Designing a minibinder against a phage baseplate wedge subunit

A tryptophan flanked by tyrosines marks a largely helical, hydrophobic site on the target, a baseplate wedge subunit from Caudoviricetes. Every structure and binding outcome here is a computer prediction, not a measurement.

Target sequence: MIFTSFLPIEYAGHPTADIFHNFKMYVDQASKDLILRDYMIEGSDRPELVSWKLYNDSQYYWVLLMLNAIYDPYHGWIKSQEAVHQSSEYRYKETGGVYHTAYHINDRGKRYYNLYEDDRFPGHWYDKSDHAKEFLQYKGTLVPVSIIEDELNKNEQKRIIKIIAPGDINSFISSLRRIIGSIK

Starting binder, 70 residues: GDDDEFSSRSEVDILIAMLEDLMRDPDDEDVVKALKNILEELLKFDPGLSEEQRRFIQNKLRILDEAKKQ

Structure prediction before any mutation:
């Protein structure tokens, strides 16, 4: 029985989240034999618009969310650059804003935090607390990455999602209905 | 933060959207019965529902009862 493993909300503390995760399992089972496709979200299309573009029906947006384990679309779905900027400004308002350096990176993509470069010896990097320059942390070129640049890069990682191919959506729904109908 | 409350309500909205889609085909009585039981369990054991979500679930249950009679 779908709900027999759940305790009442007063005792378990996670009734709706537990229900959602159980249904995610059924979605995964229904898609098990399908070859999922990668889809590149255009601009900042909301889940409903992506559903309409793929399936000619905006109501399949829940498939996109559940298939990609996006339980909270506010955090898990790609945002416009403006929305990223606004949320980042709110988050970092107490630390001088979003244009401050978040970290530096080297040519291999390794991140270095809380460093400053010696003005007199370019390529010599020290921890910001090391005013005497006693402990060299890195020698070479490091490129600064601002907070807003880092937030925009993280947002872009959400652009590609897994989808049920448009031609398979009816088979997927039929399989899911069969799985749900067999629950006693 | 502010997002924790939206997280719980977002999950319910996703579940409701799924249940709505699965209810589109009234010919499968086993599926309709299972979906009705799921909605009843969600309504019975989830005092964390918003008033809007609760009314929406109640309306879907009424629609399922009307469709069964037809």
């Amino acid at each position: 029985m779908i709900f027999t493993s759940f305790l009442p909300i007063e005792y378990a503390g996670h009734p709706t989240a537990d229900i959602f995760h159980n249904f995610k399992m059924y979605v995964d089972q229904a898609s098990k034999d399908l070859i999922l496709r990668d889809y590149m979200i255009e601009g900042s299309d909301r889940p409903e618009l992506v559903s309409w573009k793929l399936y000619n029906d905006s109501q399949y947006y829940w498939v996109l969310l559940m298939l990609n384990a996006i339980y909270d679309p506010y955090h898990g779905w790609i945002k416009s650059q403006e929305a990223v900027h606004q949320s980042s400004e709110y988050r970092y308002k107490e630390t001088g804003g979003v244009y401050h350096t978040a970290y530096h990176i080297n040519d291999r993509g390794k991140r270095y935090y809380n460093l400053y470069e010696d003005d007199r010896f370019p390529g010599h990097w020290y921890d910001k607390s090391d005013h005497a320059k006693e402990f060299l942390q890195y020698k070479g070129t490091l490129v600064p990455v601002s907070i807003i640049e880092d937030e925009l890069n993280k947002n872009e990682q959400k652009r590609i999602i897994k989808i049920i191919a448009p031609g398979d959506i009816n088979s997927f729904i039929s399989s899911l209905r069969r799985i749900i109908g067999s629950i006693k | 933060g502010d997002d924790d409350e939206f997280s719980s309500r977002s999950e319910v909205d996703i579940l409701i959207a799924m249940l709505e889609d699965l209810m589109r085909d009234p010919d499968d009585e086993d599926v309709v019965k299972a979906l009705k039981n799921i909605l009843e369990e969600l309504l019975k054991f989830d005092p964390g529902l918003s008033e809007e979500q609760r009314r929406f679930i109640q309306n879907k249950l009424r629609i399922l009862d009307e469709a069964k009679k037809q």

Each round alters the incumbent, the best design so far. Changes always refer to the binder.

1. The binder's Arg24 forms a salt bridge with target Asp57 and a hydrogen bond with Gln59. Its Ser10 and Leu42 only graze the target, and Asp2 has no steady contact. Is D2E/S10A/R24Y/L42Q predicted to bind better? No, far worse, with no reliable placement on the target. Tyrosine cannot keep the salt bridge, which may contribute.

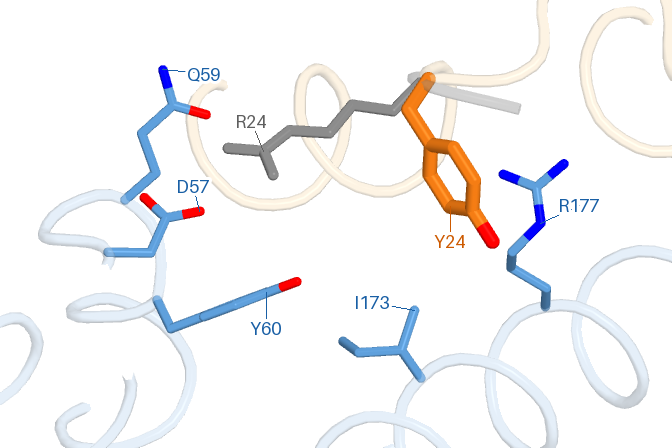
R24Y near target Asp57, Gln59 and Tyr60, with the old side chain gray, the new one orange and target residues blue. In every panel, a dashed line is a polar contact in that particular model; only those that persist from model to model count as bonds in the text.

2. Binder Ser7 rests on target Asp72, Leu22 lies against target Leu176 and Arg177, and Arg24 holds its salt bridge. Is predicted binding preserved in S7N/L22F/R24A? No, it is reduced, and the pose is uncertain. Crowding by phenylalanine and loss of the charge pair are both possible causes.

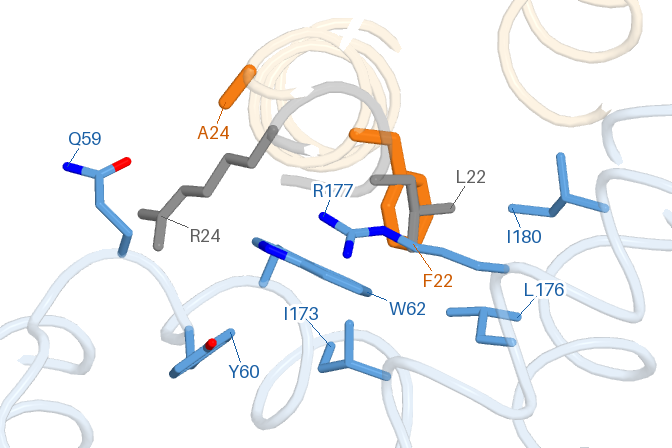
L22F and R24A near target Gln59, Leu176 and Arg177.

3. Binder Ser8 just brushes target Thr16. Is S8N predicted to bind more strongly? No, it appears comparable, so the starting design stays. The asparagine finds no steady partner, suggesting that this position contributes little.

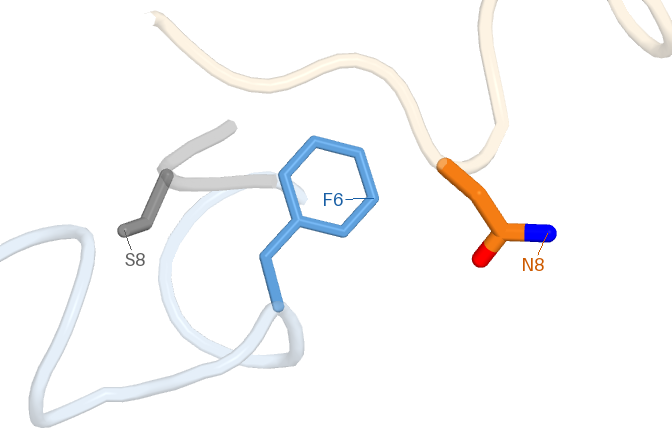
S8N near target Phe6, with the old binder laid onto the new pose.

4. Binder Phe6 has no steady contact, Glu11 lies against target Ala17, Phe20 and Tyr71, and Ile38 touches target Ile2, Phe3 and Phe23. Which way, if any, would F6D/E11M/I38L move predicted binding? Upward, making this the incumbent. Met11 keeps the glutamate's partners and adds target Thr16, Leu38 retains only target Phe23, and Asp6 stays free. Methionine plausibly suits the aromatic patch better than a charge does, though no change is isolated here.

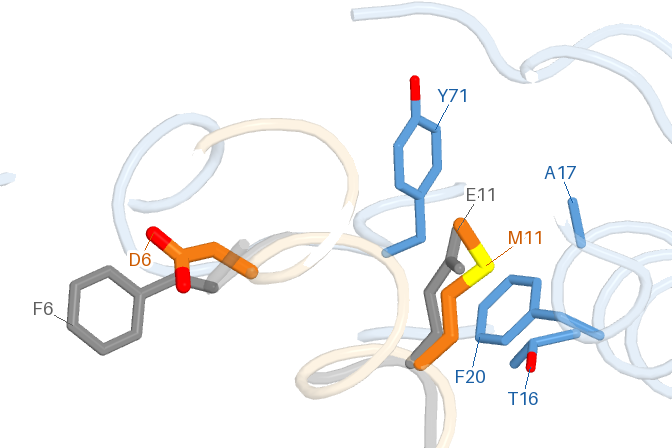
E11M and F6D, with target Thr16, Ala17, Phe20 and Tyr71.

5. Binder Ser10 now hydrogen-bonds to the backbone of target Tyr71, and Asp13 grazes target Tyr61. Its Leu22 and Leu38 meet target Leu176 and Phe23, respectively. Does S10N/D13I/L22Q/L38Y improve predicted binding? No, it makes it far worse, and no dependable pose emerges. Polar groups at both leucine positions may be costly to bury.

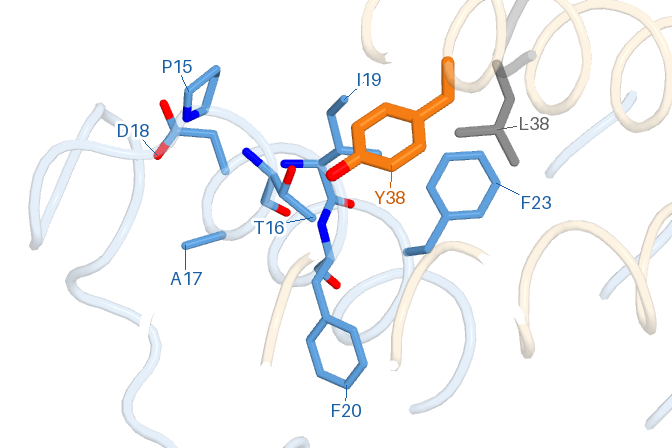
L38Y near target Ile19, Phe20 and Phe23, with the variant laid onto the earlier design's pose.

6. Binder Leu38 sits against target Phe23. Can L38F be regarded as beneficial in the model? No, it is detrimental. The ring keeps that partner and also reaches target Ile183, so the contacts do not explain the decline. A branched aliphatic side chain may simply fit better.

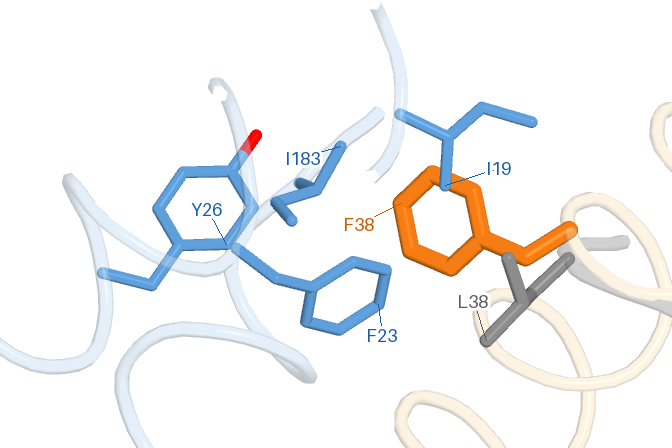
L38F near target Phe23 and Ile183.

7. Binder Met11 spans target Thr16, Ala17, Phe20 and Tyr71. Is M11D expected to bind better? No, worse. Aspartate reaches only target Phe20. A short, charged side chain probably covers this patch poorly, consistent with methionine having helped when it replaced glutamate.

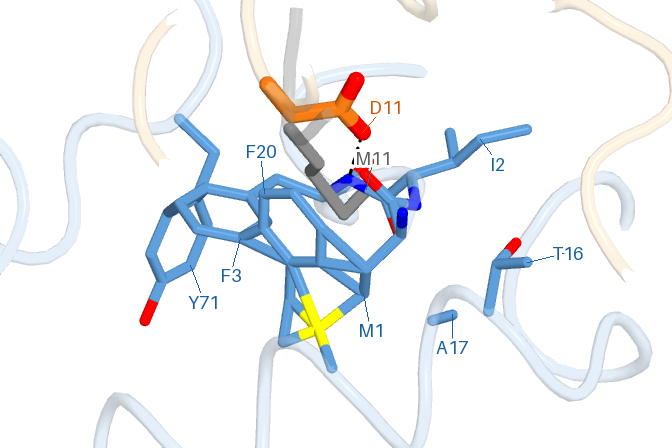
M11D near target Thr16, Ala17, Phe20 and Tyr71.

8. Binder Ser10 has its hydrogen bond to the backbone of target Tyr71. Does predicted binding survive S10F? It survives and improves, and the variant becomes the incumbent. The ring lies across target Tyr71, Asp72 and Pro73, while binder Asp6 gains a hydrogen bond to target Tyr74. Broad coverage of this loop seems to outweigh the serine's lost bond.

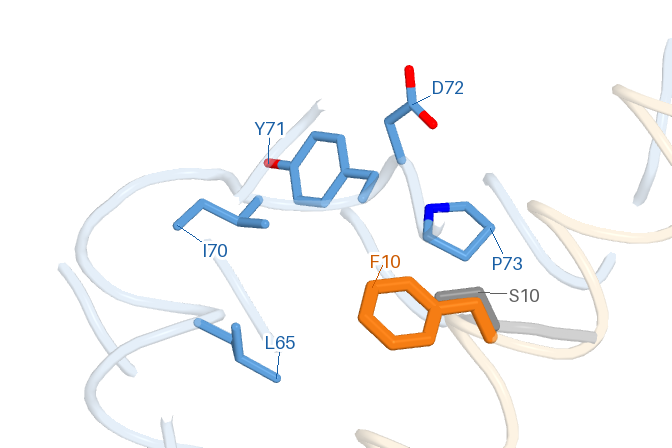
S10F beside target Tyr71, Asp72 and Pro73.

9. Binder Ser7 skims the same loop, Val12 touches target Thr16, Leu15 meets target Phe20 and Phe23, and Arg24 pairs with target Asp57. Is S7E/V12D/L15F/R24A predicted to bind more strongly? No, it appears much weaker, and its placement is unreliable. Added acids, extra bulk and the missing salt bridge could each be responsible.

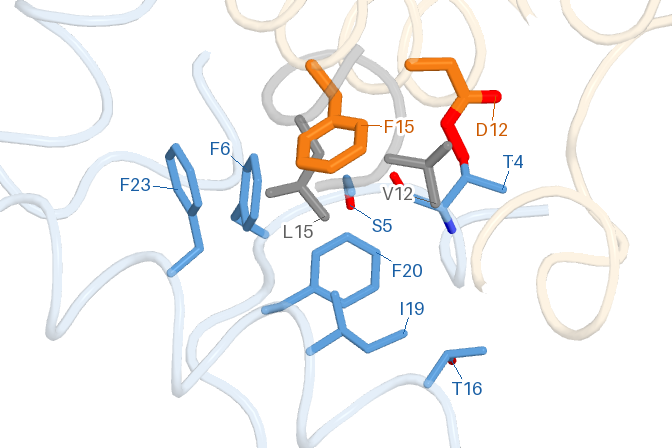
L15F and V12D near target Thr16, Phe20 and Phe23.

10. Binder Asp6 bonds to target Tyr74, and Leu15 meets target Phe20 and Phe23. Its Leu22 touches target Ile173 and Leu176, and Phe45 rests on target Pro15. In what direction, if any, would D6E/L15F/L22I/F45R shift predicted binding? Sharply downward. Glu6 loses the hydrogen bond, Phe15 keeps the same partners, and Ile22 shifts from target Ile173 toward Ile180. Arg45 gains a salt bridge with target Asp18, but that apparently cannot offset the combined costs.

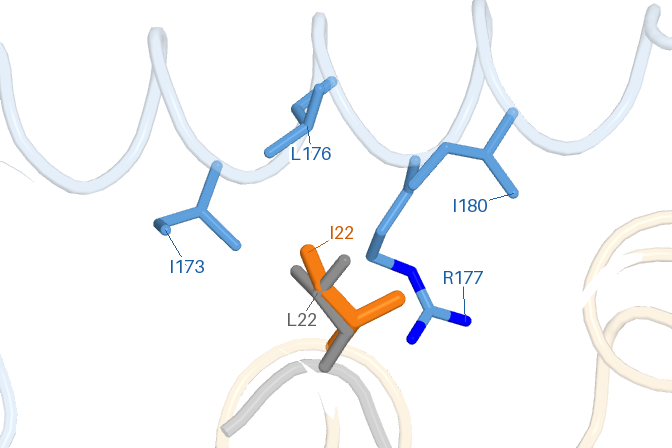
L22I among target Ile173, Leu176, Arg177 and Ile180.

11. Binder Met18 lies against target Phe23 and Trp62, Asp21 hydrogen-bonds to that tryptophan, and Phe45 touches target Pro15. Does M18L/D21L/F45W improve modelled binding? No, it is far worse, and the pose shifts. Leu18 keeps its neighbors, Leu21 cannot make the hydrogen bond, and Trp45 spreads over target His14, Pro15 and Thr16. The lost bond or the larger ring may displace the binder.

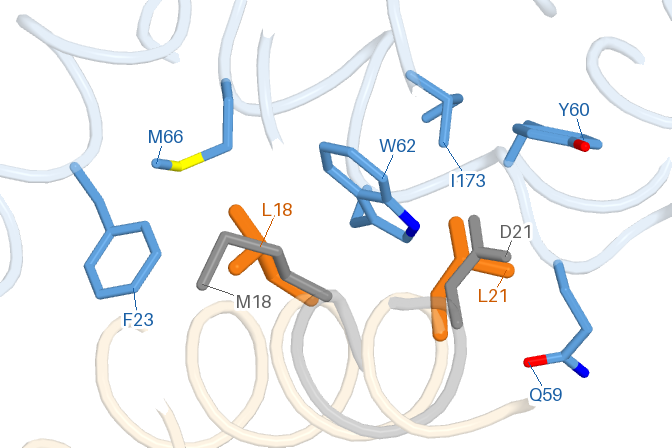
D21L and M18L near target Phe23, Tyr60 and Trp62.

12. Binder Asp2 is free, Ser8 brushes target Thr16, and Phe45 sits on target Pro15. Can D2Q/S8N/F45L be considered beneficial to predicted binding? No, it is inconsequential, and is not kept. Gln2 stays free, Asn8 hydrogen-bonds to target His14, and Leu45 touches target Pro15, Thr16 and Ile19. These new contacts bring no evident net gain.

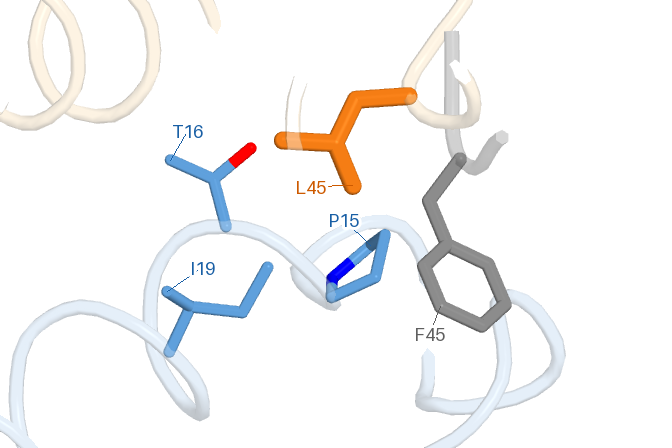
F45L beside target Pro15, Thr16 and Ile19.

13. Binder Asp6 bonds to target Tyr74, and Ser8 grazes target Thr16. Its Ala34 and Leu42 touch target Ile180 and Ile19, respectively. Does D6S/S8V/A34R/L42V bind better in the model? No, far worse. Ser6 loses the bond, Val8 has no steady partner, and Val42 keeps its contact. Arg34 hydrogen-bonds to the target backbone at Ile180 and Ile183, yet its bulk may be awkward where alanine fitted.

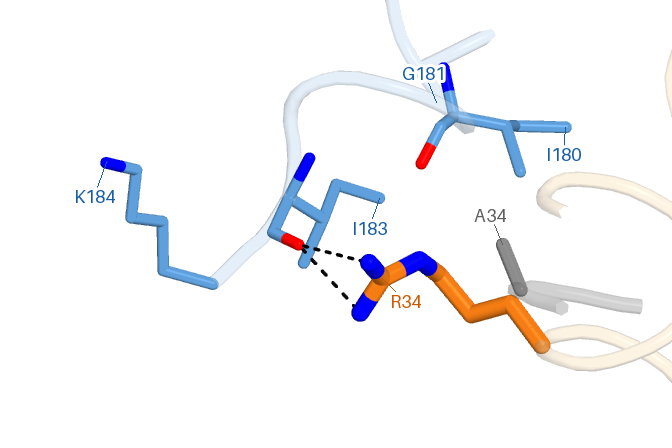
A34R near target Ile180, Gly181 and Ile183.

14. Binder Ser8 lies near target Thr16, Leu22 against target Ile173 and Leu176, and Leu38 against target Phe23. Is predicted binding preserved in S8A/L22H/L38F? No, it is greatly reduced, with no trustworthy pose. L38F is already unfavorable alone, and a polar histidine in a hydrophobic spot may compound it.

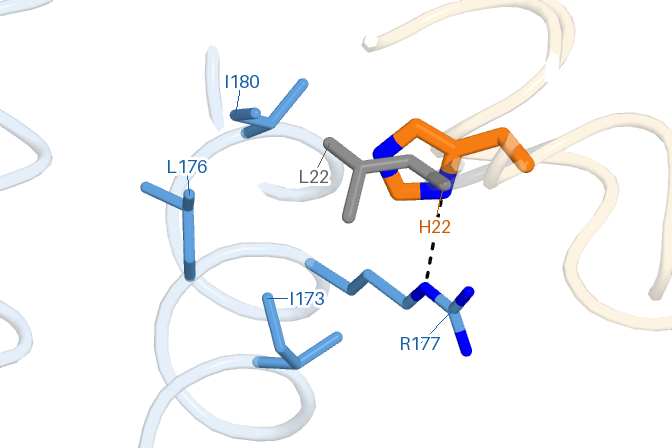
L22H near target Ile173, Leu176 and Arg177.

15. Binder Asp4 is free, Leu15 meets target Phe20 and Phe23, Asp21 bonds to target Trp62, and Phe45 rests on target Pro15. Is D4E/L15M/D21T/F45L predicted to bind more strongly? Yes, it appears stronger and becomes the incumbent. Glu4 stays free, Met15 adds target Ile19, and Thr21 hydrogen-bonds to target Gln59 as well as Trp62. Leu45 again covers target Pro15, Thr16 and Ile19. Since F45L also appears in a neutral round, Met15 and Thr21 are plausible sources of the gain, though neither is tested alone.

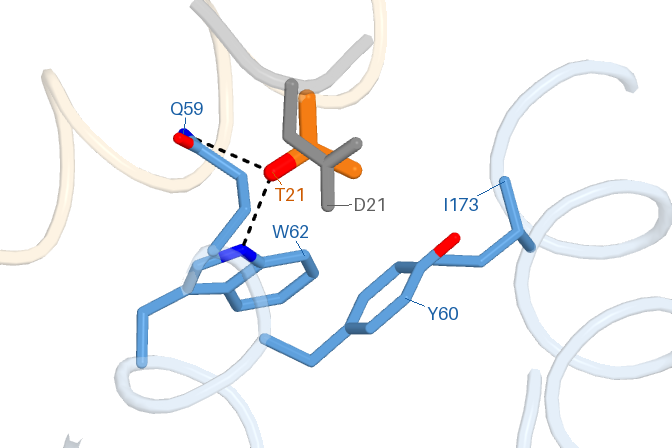
D21T beside target Gln59, Tyr60 and Trp62.

This last incumbent is the best overall, with a confidently modelled interface and far better predicted binding than the start. It carries D4E/F6D/S10F/E11M/L15M/D21T/I38L/F45L.

Final binder: GDDEEDSSRFMVDIMIAMLETLMRDPDDEDVVKALKNLLEELLKLDPGLSEEQRRFIQNKLRILDEAKKQ

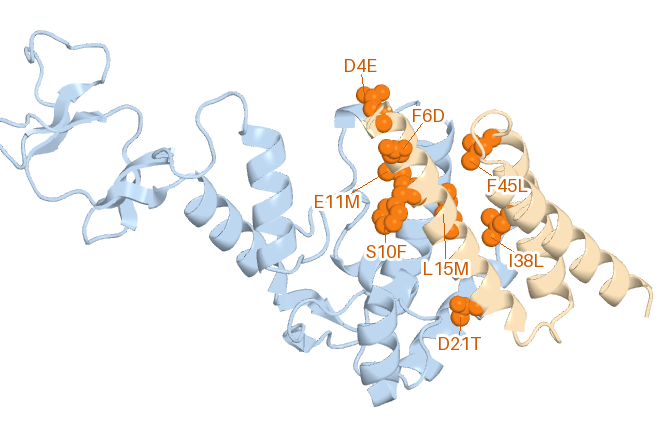
The final complex, with the target pale blue, the binder pale orange and side chains that differ from the start as orange spheres.

The predictions favor a hydrophobic face on the binder's first helix, with Met11, Ile14, Met15 and Met18 covering the target surface around Phe20, Phe23, Trp62 and Leu65. The clearest single-change evidence supports an aromatic ring at binder position 10 against the target's Tyr71 loop, methionine over aspartate at 11, and leucine over phenylalanine at 38.

Other preferences come from combined changes and are less certain. In the binder, they include leucine at 22 beside target Leu176, a small residue at 34 against target Ile180, and an aliphatic one at 45. Polar support comes from binder Asp6 with target Tyr74, Thr21 with target Gln59 and Trp62, and Arg24 with target Asp57. The predictions argue against placing charge on the aromatic patch, adding rings at binder positions 15, 22 or 38, or giving up those polar pairings.